# A minibinder at the helices and loops of a 2Fe-2S domain protein

The starting design was a 66-residue minibinder that sat against two helical stretches of its target and the loop connecting them. The target was a 2Fe-2S iron-sulfur cluster binding domain-containing protein from Pseudomonadota, and the sequence used may represent one domain of it.

Target sequence: MTQPRAQSRSQTPAQTAAPTDLTVHVNGRAVSVPAADADMSLAEFLHERLDLTGTKVCCGIGVCRACTVGLRNRSNALMEKTLACVTPMSAVANQYVYTVESLANGARLSPLQQAFLEGFAFQCGYCTPGFLMAATALLDHLKGYRLSAEQLDAAIDTWVGGNLCRCTGYVKYRAAIKQAVHRQWQDGA

Starting binder sequence: GPMTRAEAIRELQENLRDVERIVLLIPPTGFPRLYRAAEAFLDDPEGADLSDEELRELAEHIRRAR

Structure prediction before any mutation:
Amino acid sequence: MTQPRAQSRSQTPAQTAAPTDLTVHVNGRAVSVPAADADMSLAEFLHERLDLTGTKVCCGIGVCRACTVGLRNRSNALMEKTLACVTPMSAVANQYVYTVESLANGARLSPLQQAFLEGFAFQCGYCTPGFLMAATALLDHLKGYRLSAEQLDAAIDTWVGGNLCRCTGYVKYRAAIKQAVHRQWQDGA
Amino acid sequence: GPMTRAEAIRELQENLRDVERIVLLIPPTGFPRLYRAAEAFLDDPEGADLSDEELRELAEHIRRAR
């Protein structure tokens, strides 16, 4: 009547009240996040659980912004950006995550991807996904909202200028973003 | 004629999301007057602390942006 009964009591009914799994939408699909993964970073979850490897992690501490992904807090909200390497899965519960894989609508490139290709923005594979997602979020905010040339330059610098790139320089990304913005304004007019 | 104070306030109240875009997209260091006017209006949508000129300029920005 000794230690074995104490072992039986370690399986208390309280274990049946385990924390609830989370739901996160990733690239248009609802994904169940086990409670054990709630503190896992978004970047790690994308890579290790979903095999979505397009999101890159360089610094891992939120400085270089290579890990930028899109985030809507509701399905119809404007797209914000977040740093996947320092964002826990619990922080995006019931929200809508968009990664660079979502931009490849089948075999067709989005206008932004086409502009980046034409502007030579794909010369470095490590920084480009973060730039693309930051620019995608910016374009969402600029849909139907025109800025002067000076304002647009300042908005690009504020929104994307923190993403570090050693390969292509900001000029190439800046020109590609401007091209995509102006095309979007023409199409939406 | 120039937009009246009341017309400017109504325009801005009907387009608060576009006023929010000023604060989100346009940096204060480059456009301090526009940014501060937008910030003040979002804080008080009656526009009490803004001049007629500030309200008109803000409303005209929104009209150009749309």
């Amino acid at each position: 009547m000794t230690q074995p009964r104490a072992q039986s009591r370690s399986q208390t009914p309280a274990q049946t009240a385990a924390p609830t799994d989370l739901t996160v939408h990733v690239n248009g699909r609802a994904v169940s996040v086990p409670a054990a993964d709630a503190d896992m970073s978004l970047a790690e979850f994308l890579h290790e659980r979903l095999d979505l490897t397009g999101t890159k992690v360089c610094c891992g501490i939120g400085v270089c912004r290579a890990c930028t992904v899109g985030l809507r807090n509701r399905s119809n909200a404007l797209m914000e950006k977040t740093l996947a390497c320092v964002t826990p899965m619990s922080a995006v519960a019931n929200q809508y995550v968009y990664t660079v894989e979502s931009l490849a609508n089948g075999a067709r490139l989005s206008p932004l991807q086409q502009a980046f290709l034409e502007g030579f923005a794909f010369q470095c594979g490590y920084c480009t996904p973060g730039f693309l997602m930051a620019a995608t979020a910016l374009l969402d905010h600029l849909k139907g909202y025109r800025l002067s040339a000076e304002q647009l330059d300042a908005a690009i610098d504020t929104w994307v200028g923190g993403n570090l790139c050693r390969c292509t320089g900001y000029v190439k990304y800046r020109a590609a973003i401007k091209q995509a913005v102006h095309r979007q304004w023409q199409d939406g007019a | 004629g120039p937009m009246t104070r009341a017309e400017a306030i109504r325009e801005l109240q009907e387009n608060l999301r576009d006023v929010e875009r000023i604060v989100l997209l346009i940096p204060p260091t480059g456009f301090p007057r526009l940014y501060r006017a937008a910030e003040a209006f979002l804080d008080d949508p009656e526009g009490a602390d803004l001049s007629d000129e500030e309200l008109r300029e803000l409303a005209e920005h929104i009209r150009r942006a749309r």

On the binder's helix 2, R17 lay against target L78, D18 and R21 met target Y145, and L25 rested on target H141 and W159. In the following binder loop, I26, P27 and F31 together covered target L147, E150, Q151 and A154. From helix 4, H61 and A65 also reached target Y145.

All structures here were generated computationally, and the effects on binding were predicted from them rather than measured. Each variant was made from the running best, initially the starting design, and compared with it.

## Contacts along helix 2, the loop and helix 4

The first variant combined R17E and P27F. Binder R17 had touched target L78, and P27 had rested on target A154. Our model suggested that the pair hindered recognition of the target. No reliable pose emerged, so the new contacts were unknown. Reversing a charge or exchanging a rigid proline for a bulky ring could each have been responsible.

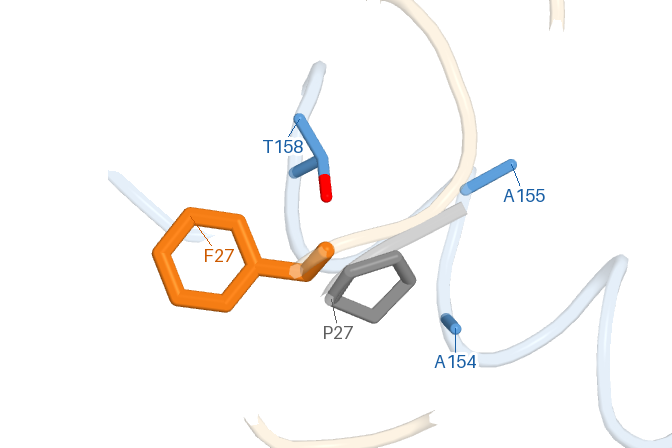
Close-up of P27F near target A154, A155 and T158, with the old side chain gray, the new one orange and the target's residues blue. In every panel, a dashed line is a polar contact in that particular model; a bond that most other predictions lack is treated as absent in the text.

The next variant paired D18G with A65Q. Binder D18 had leaned on target Y145 and hydrogen-bonded to it through its own backbone, while A65 had touched Y145 and shared a backbone-to-backbone hydrogen bond with target R146. Introducing both replacements lowered the predicted affinity, and the binder could not be placed with confidence. Glycine tends to destabilize helices and glutamine needs more room than alanine, so either may have contributed.

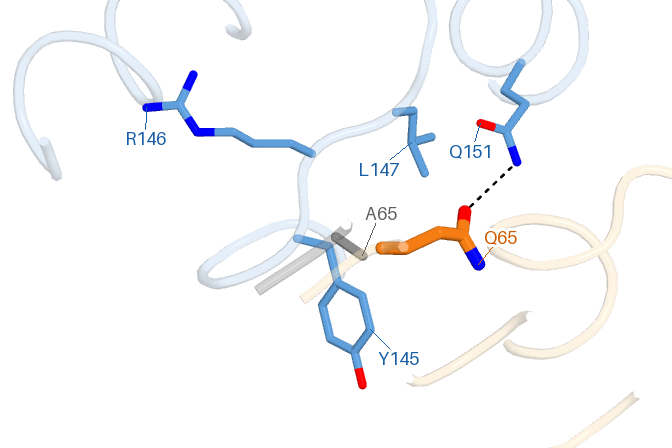
Close-up of A65Q with target Y145, R146, L147 and Q151.

I26Y changed a binder loop residue that had nestled against target L147 and Q151. With this replacement, the computed affinity fell sharply. The resulting pose was uncertain, but a plausible reading is that tyrosine's long, rigid ring did not fit a space suited to a smaller aliphatic side chain.

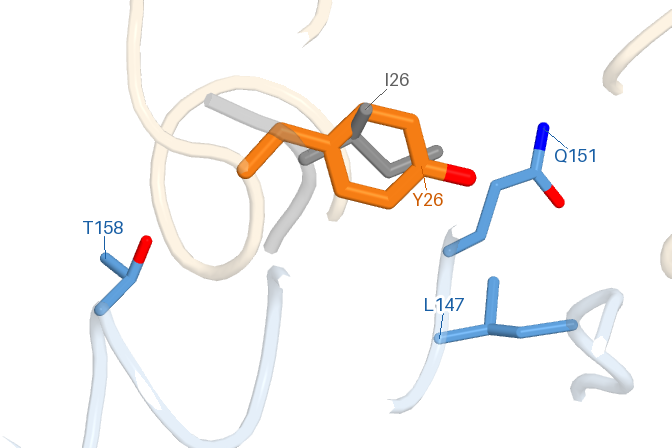
Close-up of I26Y with target L147, Q151 and T158.

A65E put a glutamate on helix 4, where alanine had sat against target Y145 and bonded to the backbone of R146. The prediction was that, if A65E were introduced, binding would weaken greatly. There was no dependable structure to inspect. A backbone hydrogen bond holds two chains close together, which may have left little room for a longer, charged side chain.

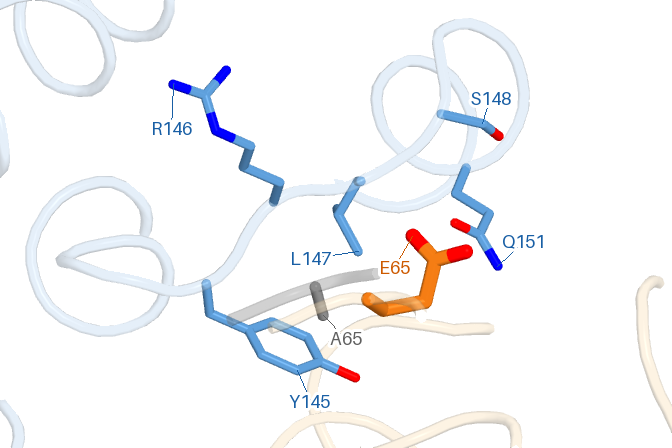
Close-up of A65E with target Y145, R146, L147, S148 and Q151.

R21L and P27I were tried together. Binder R21 had hydrogen-bonded to the backbone of target H141 and lain along Y145, and P27 had touched target A154. The model suggested that these replacements severely hindered recognition, and it gave no trustworthy pose. Leucine cannot supply arginine's side-chain hydrogen bond, and isoleucine does not constrain a loop as proline does, but the two effects could not be separated.

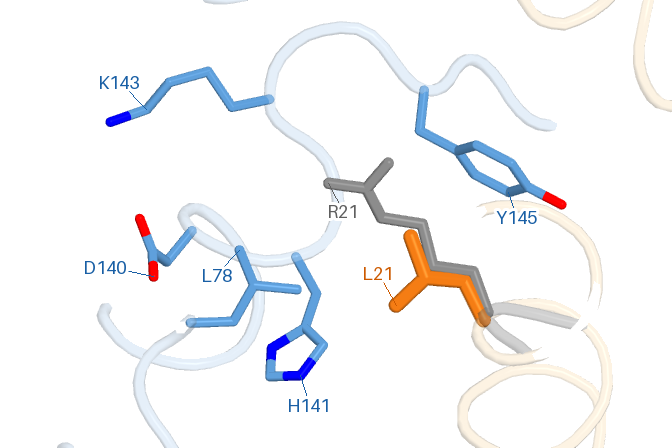
Close-up of R21L, with the variant laid onto the earlier design's pose, near target L78, D140, H141, K143 and Y145.

Another variant combined L25S and H61F. Binder L25 had contacted target H141 and W159, and H61 had hydrogen-bonded to target Y145. Introducing the pair greatly lowered the expected affinity and left the binding geometry unresolved. Serine offers little nonpolar surface to aromatic rings, and phenylalanine lacks histidine's hydrogen-bonding nitrogens, so both were plausible causes.

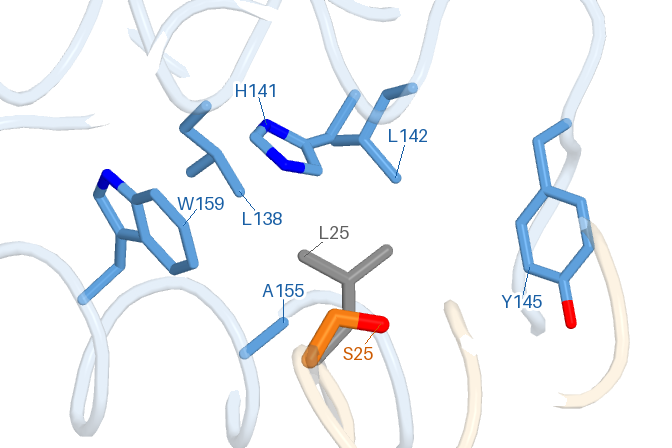
Close-up of L25S, with the variant laid onto the earlier design's pose, near target L138, H141, L142, Y145, A155 and W159.

## Helix 4 beside target Y145

I62F altered a binder residue that had only grazed target Y145. With the binder modified in this way, its predicted affinity fell. So slight a contact did not explain the result, and the variant had no reliable pose. The larger ring might have disturbed the binder's own packing.

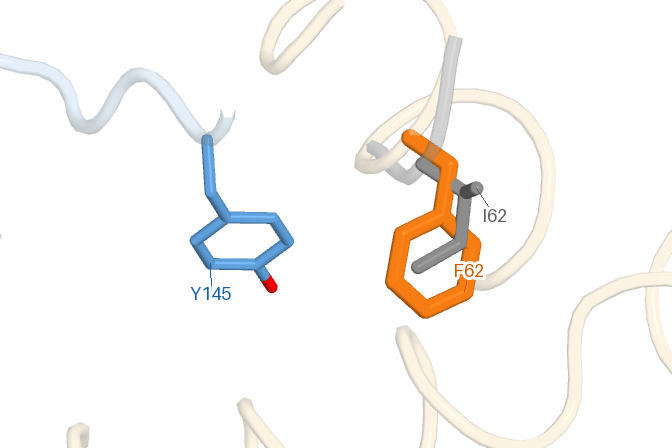
Close-up of I62F with target Y145.

H61S shortened the neighboring binder residue, whose histidine had hydrogen-bonded to target Y145. Binding was expected to weaken if this replacement was made. The new contacts could not be established. Serine can form hydrogen bonds, but it may have been too short to reach the tyrosine. The starting design was still the running best.

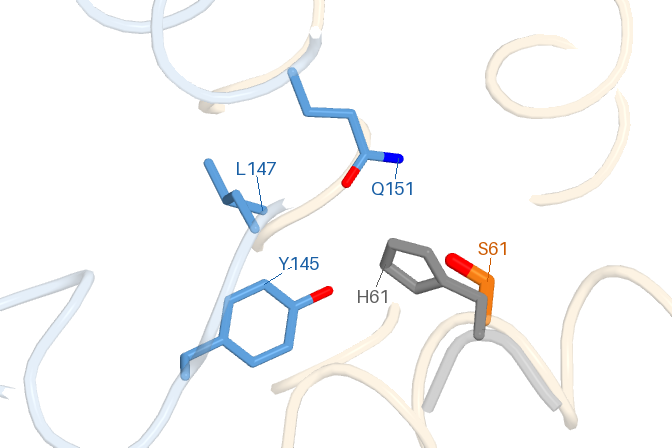
Close-up of H61S with target Y145, L147 and Q151.

## Around target Y145 and L147

I22T placed a threonine on helix 2, where isoleucine had made only glancing contact with target Y145. Our model suggested that I22T enhanced recognition of the target, and the variant became the running best.

Binder T22 hydrogen-bonded to Y145 through both its side chain and its backbone. Elsewhere, binder R21 gained a hydrogen bond to the backbone of target K143, while binder D18 lost its backbone bond to Y145. Threonine keeps isoleucine's branched shape but is smaller and carries a hydroxyl, which probably gave the tyrosine a better polar partner.

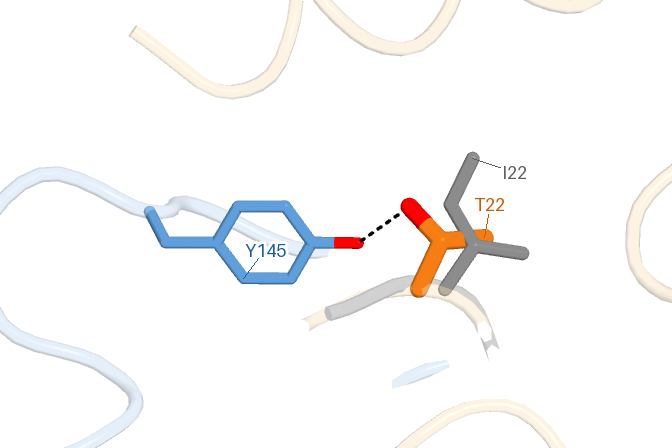
Close-up of I22T with target Y145.

With T22 in place, I26L changed the binder loop residue lying against target L147 and Q151. Introducing it raised the predicted affinity, and it was carried forward. L26 kept the same partners, and binder F31 now also reached target A154. Leucine matches isoleucine in size but branches farther from the backbone, which may have let the loop settle more closely. Taken with I26Y, this suggested that the site rewarded aliphatic shape more than added bulk.

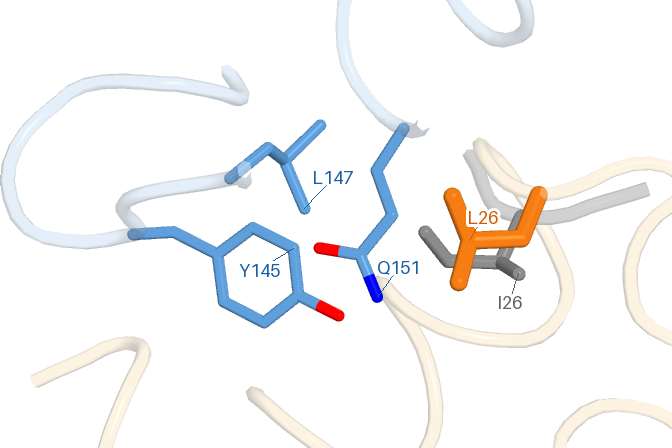
Close-up of I26L with target Y145, L147 and Q151.

H61F was then tried alone, replacing the binder histidine that hydrogen-bonded to target Y145. With this change the computed affinity fell steeply, so H61 was retained. F61 lay against target Y145 and L147, but the hydrogen bond was gone, and nonpolar contact apparently could not make up for it. Since serine had also fared poorly, the position seemed to need both reach and a polar group.

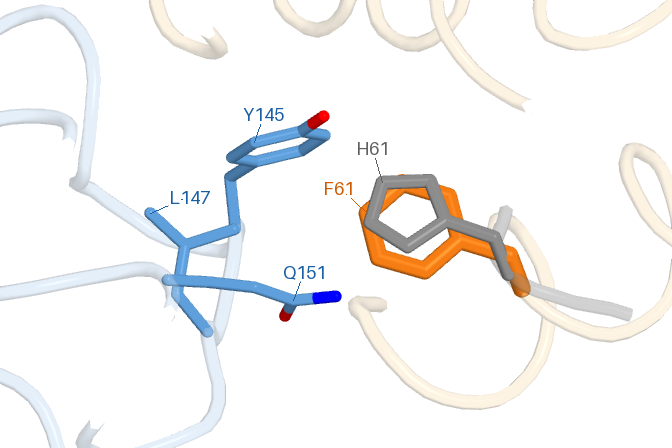
Close-up of H61F with target Y145, L147 and Q151.

## Helical positions facing the target's loops

R17K and D18L changed adjacent residues on helix 2. Binder R17 had touched target L78, and D18 had still rested against target Y145. The prediction was that binding would improve if both were introduced, and this variant became the running best. K17 made no consistent contact with the target, while L18 lay against Y145. Leucine probably suited the aromatic ring better than a carboxylate did, although this pair alone could not assign the credit.

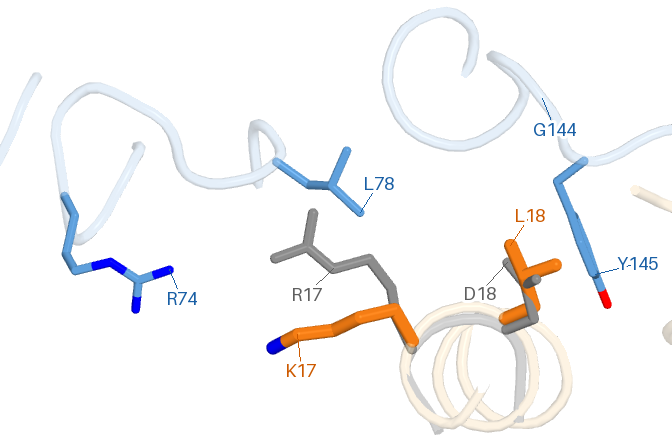
Close-up of D18L and R17K with target R74, L78, G144 and Y145.

L18D kept K17 but restored aspartate where the binder's leucine had touched target Y145. The model suggested that this hindered recognition, so L18 stayed. D18 still contacted Y145, and the backbone of binder L24 gained a hydrogen bond to target W159, evidently too little to compensate. This comparison isolated position 18 and supported a preference for a hydrophobic side chain there. What K17 contributed remained unclear.

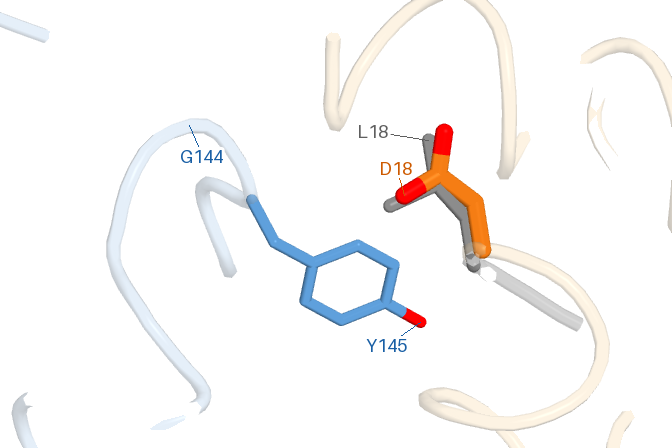
Close-up of L18D with target G144 and Y145.

R21E reversed the charge of a binder residue that had lain against target L78, H141 and Y145 and hydrogen-bonded to the backbones of H141 and K143. Introducing it lowered the modelled affinity drastically, and R21 was kept. No credible pose was obtained. Like the leucine tried earlier, charged glutamate cannot donate side-chain hydrogen bonds to backbone carbonyls, which may explain the loss.

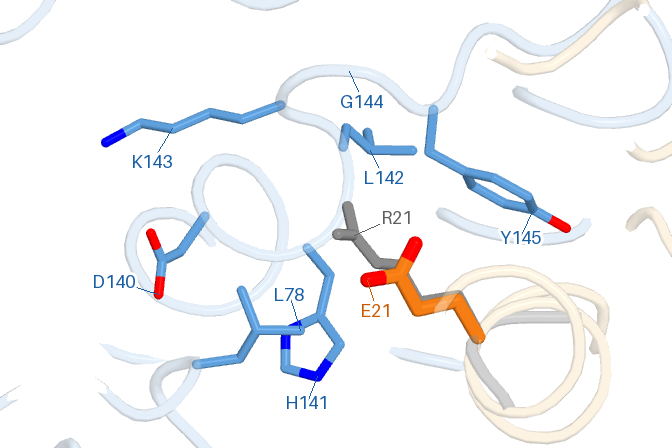
Close-up of R21E, with the variant laid onto the earlier design's pose, near target L78 and D140 through Y145.

A65Q was tested alone, at the binder alanine that touched target Y145 and shared a backbone hydrogen bond with R146. With this replacement the predicted affinity fell a long way, and the running best was unchanged. The binder's placement was uncertain. Because neutral glutamine and charged glutamate were both very costly here, size seemed a likelier cause than charge.

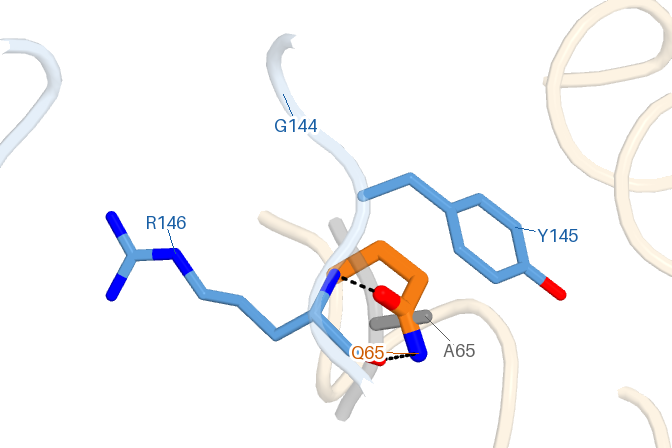
Close-up of A65Q with target G144, Y145 and R146.

## The whole interface

The best design overall carried R17K, D18L, I22T and I26L. It was predicted to bind far better than the starting design, and its interface was modelled with confidence.

Final binder sequence: GPMTRAEAIRELQENLKLVERTVLLLPPTGFPRLYRAAEAFLDDPEGADLSDEELRELAEHIRRAR

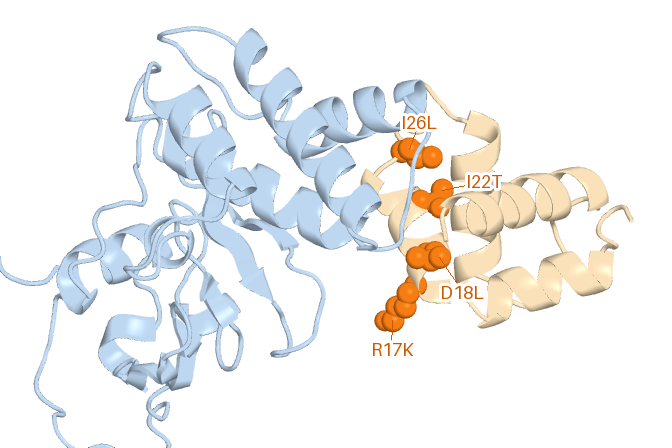
The whole final complex, with the target pale blue, the binder pale orange and the side chains that differ from the start shown as orange spheres.

The predictions favored a binder that surrounded target Y145 with both nonpolar and polar partners: leucine at binder position 18 for packing, and threonine at 22 and histidine at 61 for hydrogen bonds. They favored arginine at 21 to reach the backbone of target H141 and K143, a small alanine at 65 beside the backbone of target R146, and leucine at 26 against target L147 and Q151. Binder L25, P27 and F31 supplied nonpolar contact with the target's helices, although L25 and P27 were changed only alongside other residues and F31 was never varied.

The predictions argued against aromatic replacements at binder positions 26, 61 and 62, a short serine at 61, acidic side chains at 18 and 21, and long polar side chains at 65.